# Nanobody variants against D-beta-hydroxybutyrate dehydrogenase

The target was D-beta-hydroxybutyrate dehydrogenase from Pseudomonadota.

Target sequence, possibly a single domain: MIMTTGTDFHVGIVGLGSMGMGAARSCLRAGLSTWGADLNPQACANLLAEGACGAAASAREFAGVVDALVILVVNAAQVRQVLFGEDGVAHLMKPGGAVMVSSTISSADAQEIAAARR

Starting nanobody, numbered sequentially rather than by an antibody scheme: QVQLVESGGGMVQPGGSLRLSCAASGFTFSEYIMSWVRRAPGKGPEWVSTIKPEDNATSYADSVKGRFTISRDNAKNTLYLQMNSLKPEDTALYYCTAYKLIPEGIYTILETYWGQGTQVTVSS

This is the structural model for those sequences.
């Protein structure tokens, strides 16, 4: 059975390099309300053109809206910087929000996470 | 049952001081990242300060550096915020927040708890 995505599950992608765009596209294919953050304005524009709900230079712009945040970074220190540093987003996120550190997400994975966390 | 209960708020004149406390229960306090977050009237949440569990490293918003000091007492499960040289713009509802990253297979949950807040009012 193919799960429908008529529910409003919001996912944010931090980092829109090749891996981050791949993750964002998987979320879009899964029917999730998808947001992206990247300092490169062209990456943000590309994601918006593909149907994202929003894109910005910083995840702070949508952290309060998302149910899950996918962080495409190299190491644990960078993850903590996204969440708890000077410009961190943890205090803006909904309680119990999911955080993912790894970019290899299929459309089926995205739907499974959305269903488990709804 | 998790509880975060703030106290110590009140009314003070500019230049005054207050010490906020947050009594925590229902979780292993020493494992959590603890923060103070404030909401001024009509404004969204503003991060004030954080103290990390593993090294007690502290950080502060630029607007409070040099005036506010965060600390924790793990034996008493209590978080503190010493606020000195208070200004009218510090007027807000101050929340104690607790965070922990909980691995759940292919994703991690940001476990978050909030207290009810304690009001700080700085005016003449």
């Amino acid at each position: 059975m193919i799960m429908t995505t008529g529910t409003d599950f919001h996912v944010g992608i931090v980092g829109l390099g090749s891996m981050g765009m791949g993750a964002a596209r998987s979320c879009l294919r899964a029917g999730l309300s998808t947001w992206g953050a990247d300092l490169n304005p062209q990456a943000c524009a590309n994601l918006l053109a593909e149907g994202a709900c929003g894109a910005a230079a910083s995840a702070r712009e949508f952290a309060g809206v998302v149910d899950a945040l996918v962080i495409l970074v190299v190491n644990a220190a960078q993850v903590r910087q996204v969440l708890f540093g000077e410009d961190g987003v943890a205090h803006l996120m909904k309680p119990g929000g999911a955080v993912m550190v790894s970019s290899t997400i299929s459309s089926a994975d995205a739907q499974e996470i959305a269903a488990a966390r709804r | 049952q998790v509880q975060l209960v703030e106290s110590g708020g009140g009314m003070v004149q500019p230049g005054g001081s207050l010490r906020l406390s947050c009594a925590a229960s229902g979780f292993t306090f020493s494992e959590y990242i603890m923060s103070w977050v404030r909401r001024a009237p009509g404004k969204g949440p503003e991060w004030v300060s954080t103290i990390k569990p593993e090294d007690n490293a502290t950080s502060y918003a630029d607007s409070v550096k040099g005036r506010f000091t965060i600390s924790r007492d793990n034996a008493k499960n209590t978080l503190y915020l010493q606020m000195n040289s208070l200004k009218p713009e510090d007027t807000a509802l101050y929340y104690c927040t607790a965070y922990k990253l909980i691995p759940e297979g292919i994703y991690t949950i940001l476990e978050t708890y909030w207290g009810q807040g304690t009001q700080v009012t700085v005016s003449s």

All structures and binding effects here are a prediction model's presumably reasonable guesses, and none was measured.

## Y107W

Replacing the nanobody's Y107, in CDR3, with tryptophan left predicted affinity about level with the starting design, so the tyrosine stayed. It lay against the target's A98, M100, I113 and R117. Tryptophan gave up R117 but reached the target's A68, V70, V99 and I105. Touching more hydrophobic residues brought no evident advantage.

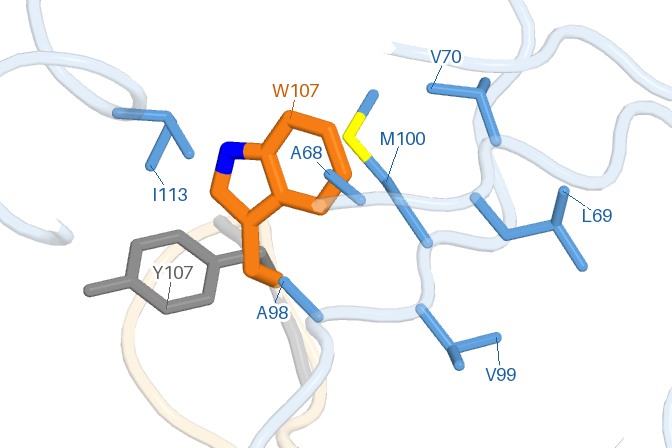
Y107W near target residues including A68, V70, A98, M100 and I113, with the old side chain gray, the new one orange and the target blue. Throughout, dashed lines are the polar contacts of just the one model drawn; only those that persist from model to model count as bonds in the text.

## L101W

Tryptophan at CDR3 position 101 was predicted to diminish binding. The original leucine rested on L83 in a target helix, whereas the mutant could not be placed reliably on the target. The rigid double ring may have been too large for this spot.

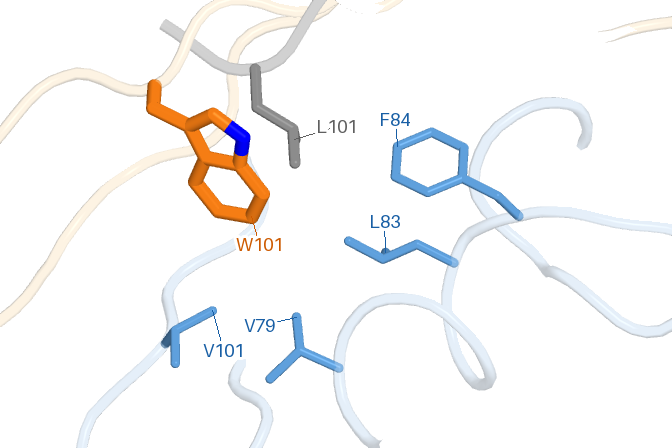
L101W beside the target's V79, L83, F84 and V101.

## Y99W

With Y99W, also in CDR3, predicted affinity fell. Tyrosine had contacted the target's F84 and A90, and the tryptophan mutant had no convincing binding geometry. Both residues are aromatic, so ring size or the tyrosine hydroxyl may have mattered.

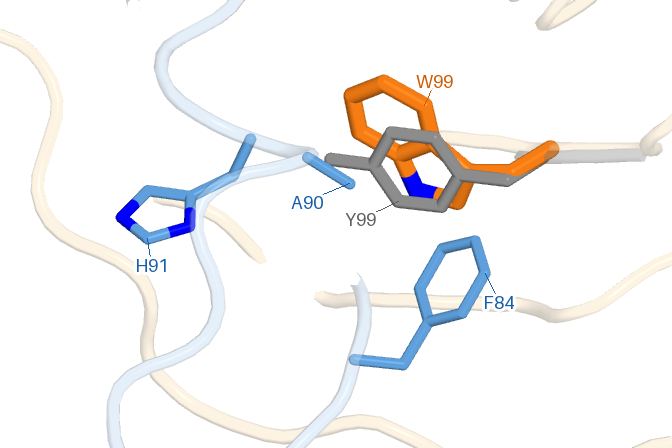
Y99W with the target's F84, A90 and H91.

## T108F

The CDR3 mutation T108F was predicted to boost binding, and it was carried forward in the best design so far. Threonine and phenylalanine both formed a backbone-to-backbone hydrogen bond with V99 in a target strand, an interaction that does not directly involve the side chain. The new contact appeared elsewhere, between the nanobody's L101 and that same V99. Phenylalanine may have helped the loop settle against this hydrophobic strand.

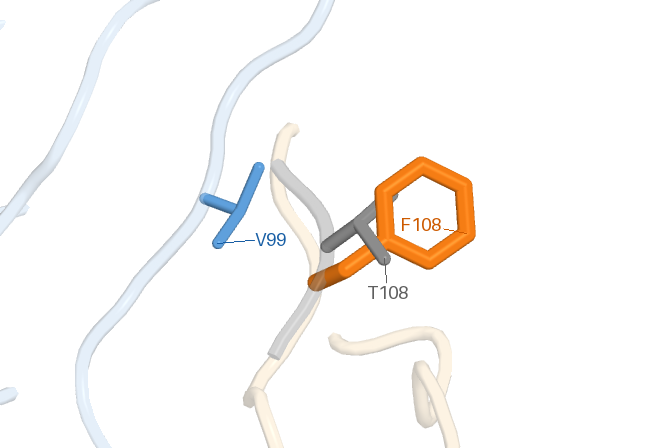
T108F next to the target's V99.

## N56G

Changing N56 in CDR2 to glycine made little difference to predicted binding relative to the T108F design, and it was not kept. Neither residue touched the target consistently, so there was probably little to lose by removing the side chain.

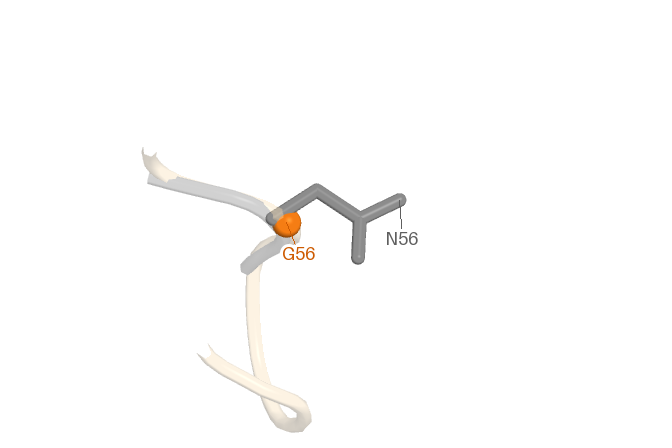
N56G, with no target residue close enough to draw.

## T112V

Predicted affinity fell when valine replaced T112 in CDR3. Both side chains sat against P95 in a target loop, but two nanobody framework contacts disappeared: a backbone hydrogen bond from D62 to the target's E86, and the packing of W114 against the target's H91. Exchanging a hydroxyl for a methyl group may have shifted how the nanobody sat.

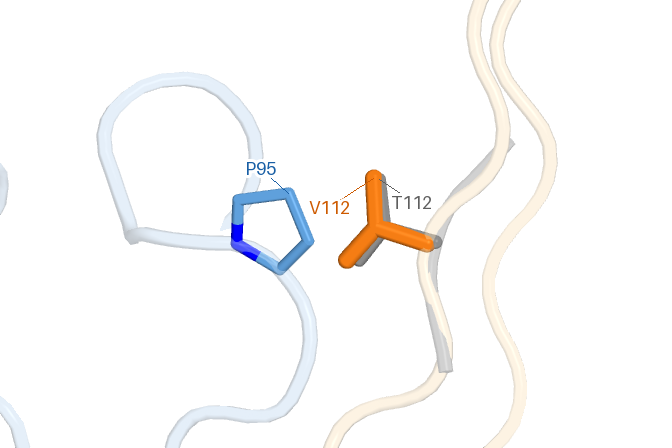
T112V beside the target's P95.

## I106S

Serine in place of CDR3's I106 left predicted binding essentially unchanged, and isoleucine was retained. It had leaned on the target's D109, while the smaller, polar serine only grazed the target's M100. The nanobody's D62 and W114 contacts vanished here too, which suggests that their loss alone did not explain the T112V result.

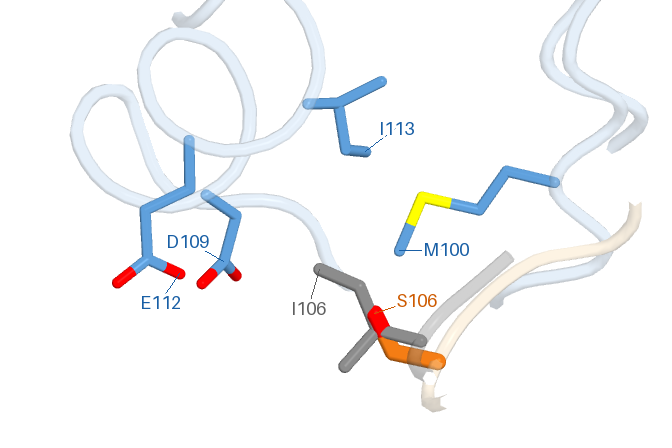
I106S among the target's M100, D109, E112 and I113.

## I33P

In CDR1, I33P was predicted to diminish binding sharply. Isoleucine had packed against the target's F84, and with proline no dependable complex emerged. Proline restricts the backbone and lacks an amide hydrogen, so it may have distorted the nanobody locally as well as disrupting a hydrophobic contact.

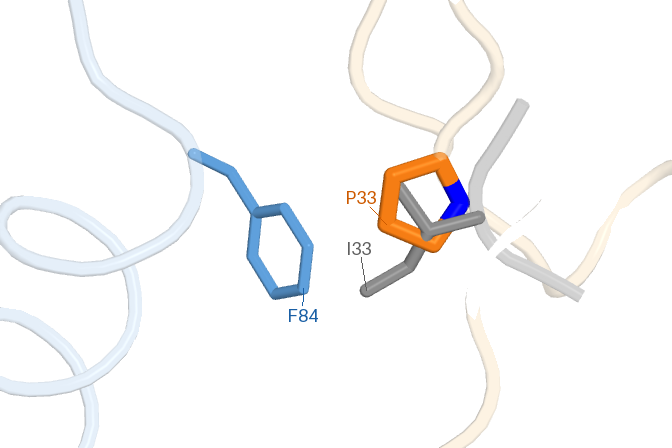
I33P next to the target's F84.

## Y99S

Shrinking the nanobody's Y99 to serine made predicted affinity fall steeply. In the best design so far, the tyrosine spanned the target's F84, A90 and H91, and without it the nanobody's placement became uncertain. Together with Y99W, this suggested a site that needed a sizeable side chain of a particular shape.

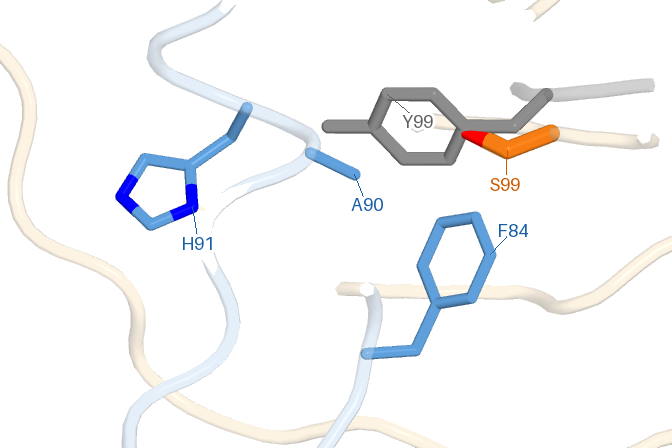
Y99S with the target's F84, A90 and H91.

## L110V

The CDR3 mutation L110V was predicted to diminish binding. Valine preserved the backbone hydrogen bonds to the target's G96 and G97, but traded leucine's contacts with target residues A90 and M93 for one with V99. The nanobody's L101 also lost touch with that V99. Leucine's extra reach probably mattered, since both side chains are hydrophobic.

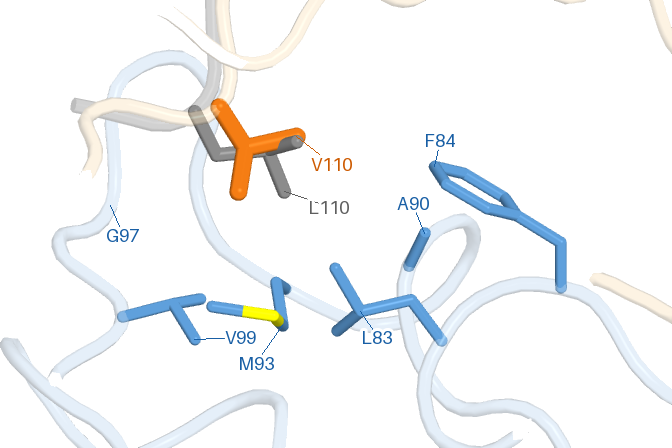
L110V near the target's A90, M93, G97 and V99.

## Y107E

With glutamate at the nanobody's position 107, predicted affinity fell far below that of the best design so far. Tyrosine had covered the target's A98, M100, I113 and R117, while the mutant yielded no trustworthy arrangement. Glutamate could in principle pair with the arginine, but the rest of this patch is nonpolar. Given that tryptophan was tolerated, losing the ring and introducing a charge were likely costs.

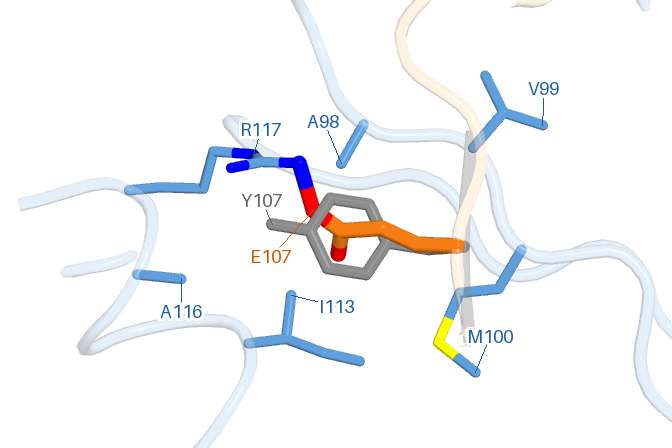
Y107E near the target's A98, M100, I113 and R117.

## I109W

Enlarging I109 in CDR3 to tryptophan was expected to diminish binding. The new side chain kept isoleucine's contacts with the target's G96, A98 and R117 and added G97 and A116. However, the nanobody's Y107 came away from target residues A98 and R117, and its L110 from the target's M93. The large ring seems to have gained ground at its neighbors' expense.

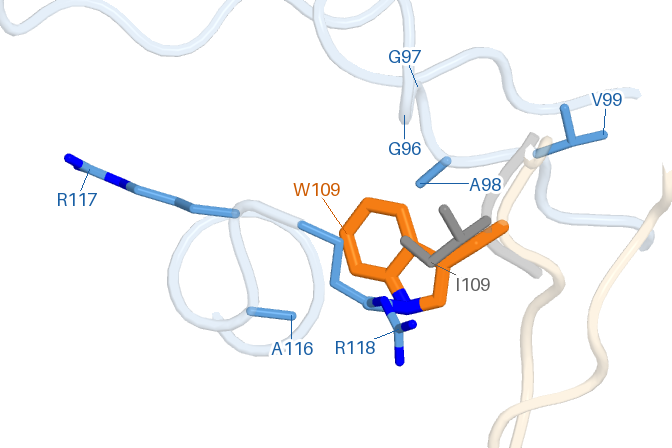
I109W with the target's G96, G97, A98, A116 and R117.

## K52F

Predicted affinity rose greatly with K52F in CDR2, and this mutation joined T108F in the best design so far. Lysine had put a positive charge near the target's R80, which is also positive. Phenylalanine instead packed against both R80 and F84 on the target, and the nanobody's D55 gained a salt bridge to R80. One substitution thus appeared to relieve repulsion and add packing, though the share due to each was unclear.

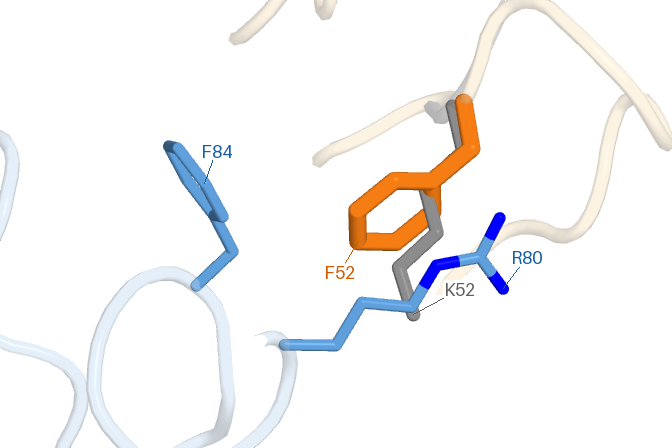
K52F beside the target's R80 and F84.

## D55L

On the K52F+T108F design, the CDR2 mutation D55L had no clear effect on predicted affinity and was not adopted. Aspartate's salt bridge to the target's R80 was lost, and leucine made no lasting contact in its place. That bridge was therefore unlikely to be the main benefit of K52F.

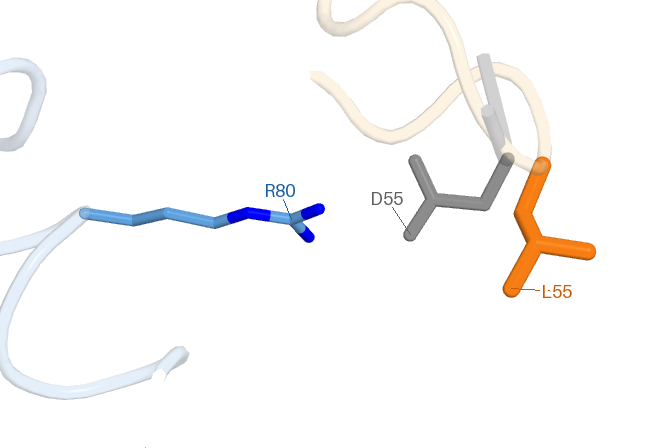
D55L and the target's R80.

## I106S

Tried again with K52F present, I106S left predicted binding about where it was, so isoleucine stayed. This time it had touched both D109 and I113 in a target helix, whereas serine again just brushed the target's M100. The isoleucine contacts appeared dispensable in both backgrounds.

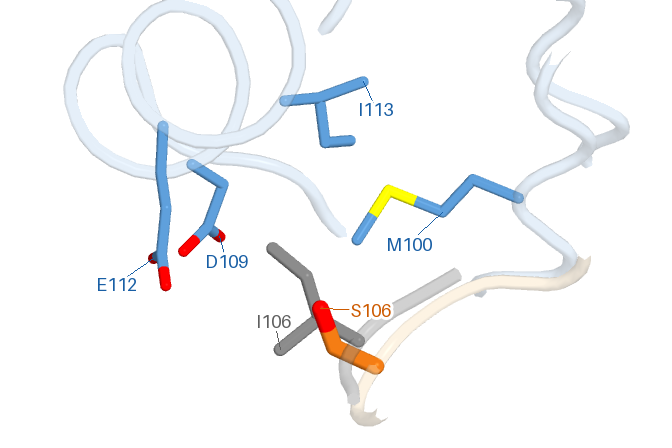
I106S near the target's M100, D109, E112 and I113.

## E54N

Predicted affinity held roughly steady when E54 in CDR2 became asparagine, and the mutation was not kept. Glutamate had formed a salt bridge with the target's R80, while neutral asparagine found no regular partner. The nanobody's E54 and D55 may have covered for each other, or neither bridge contributed much. No mutant removed both.

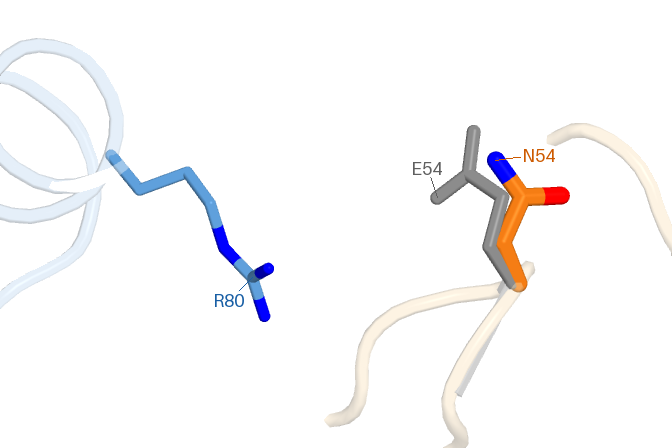
E54N and the target's R80.

## The final design

The best design overall was K52F+T108F. It was predicted to bind far better than the starting nanobody, with moderate confidence in the modelled interface.

Final sequence: QVQLVESGGGMVQPGGSLRLSCAASGFTFSEYIMSWVRRAPGKGPEWVSTIFPEDNATSYADSVKGRFTISRDNAKNTLYLQMNSLKPEDTALYYCTAYKLIPEGIYFILETYWGQGTQVTVSS

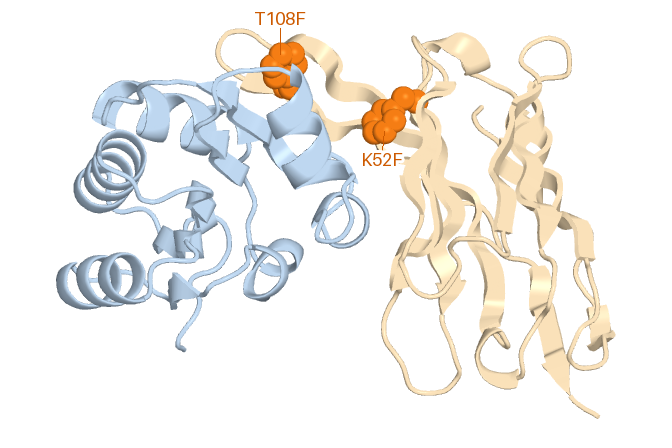
The whole final complex, with the target pale blue, the nanobody pale orange and the K52F and T108F side chains as orange spheres.

## What this target wants from a binder

The predictions favored a CDR3 that ran along a target strand, with backbone hydrogen bonds from nanobody position 108 to the target's V99 and from position 110 to its G96 and G97. On that stretch of the nanobody, they favored an aromatic ring at 107, phenylalanine over threonine at 108, isoleucine over tryptophan at 109, and leucine over valine at 110. In the final model, F108 also lay against the target's V101.

Around the target's R80, L83, F84, A90 and H91, the preferred nanobody side chains were hydrophobic or aromatic: I33, F52, Y99 and L101. Framework residues V37, P45, W47 and W114 also gathered around the target's H91. The largest predicted gain came from replacing the lysine near the target's R80 with phenylalanine, while nanobody positions 54, 55, 56 and 106 each tolerated the substitution tried.

The predictions argued against giving the nanobody a positive charge at 52, proline at 33, serine at 99, glutamate at 107 or valine at 112. They also disfavored tryptophan at 99, 101 and 109, suggesting that a side chain's fit mattered more than its bulk.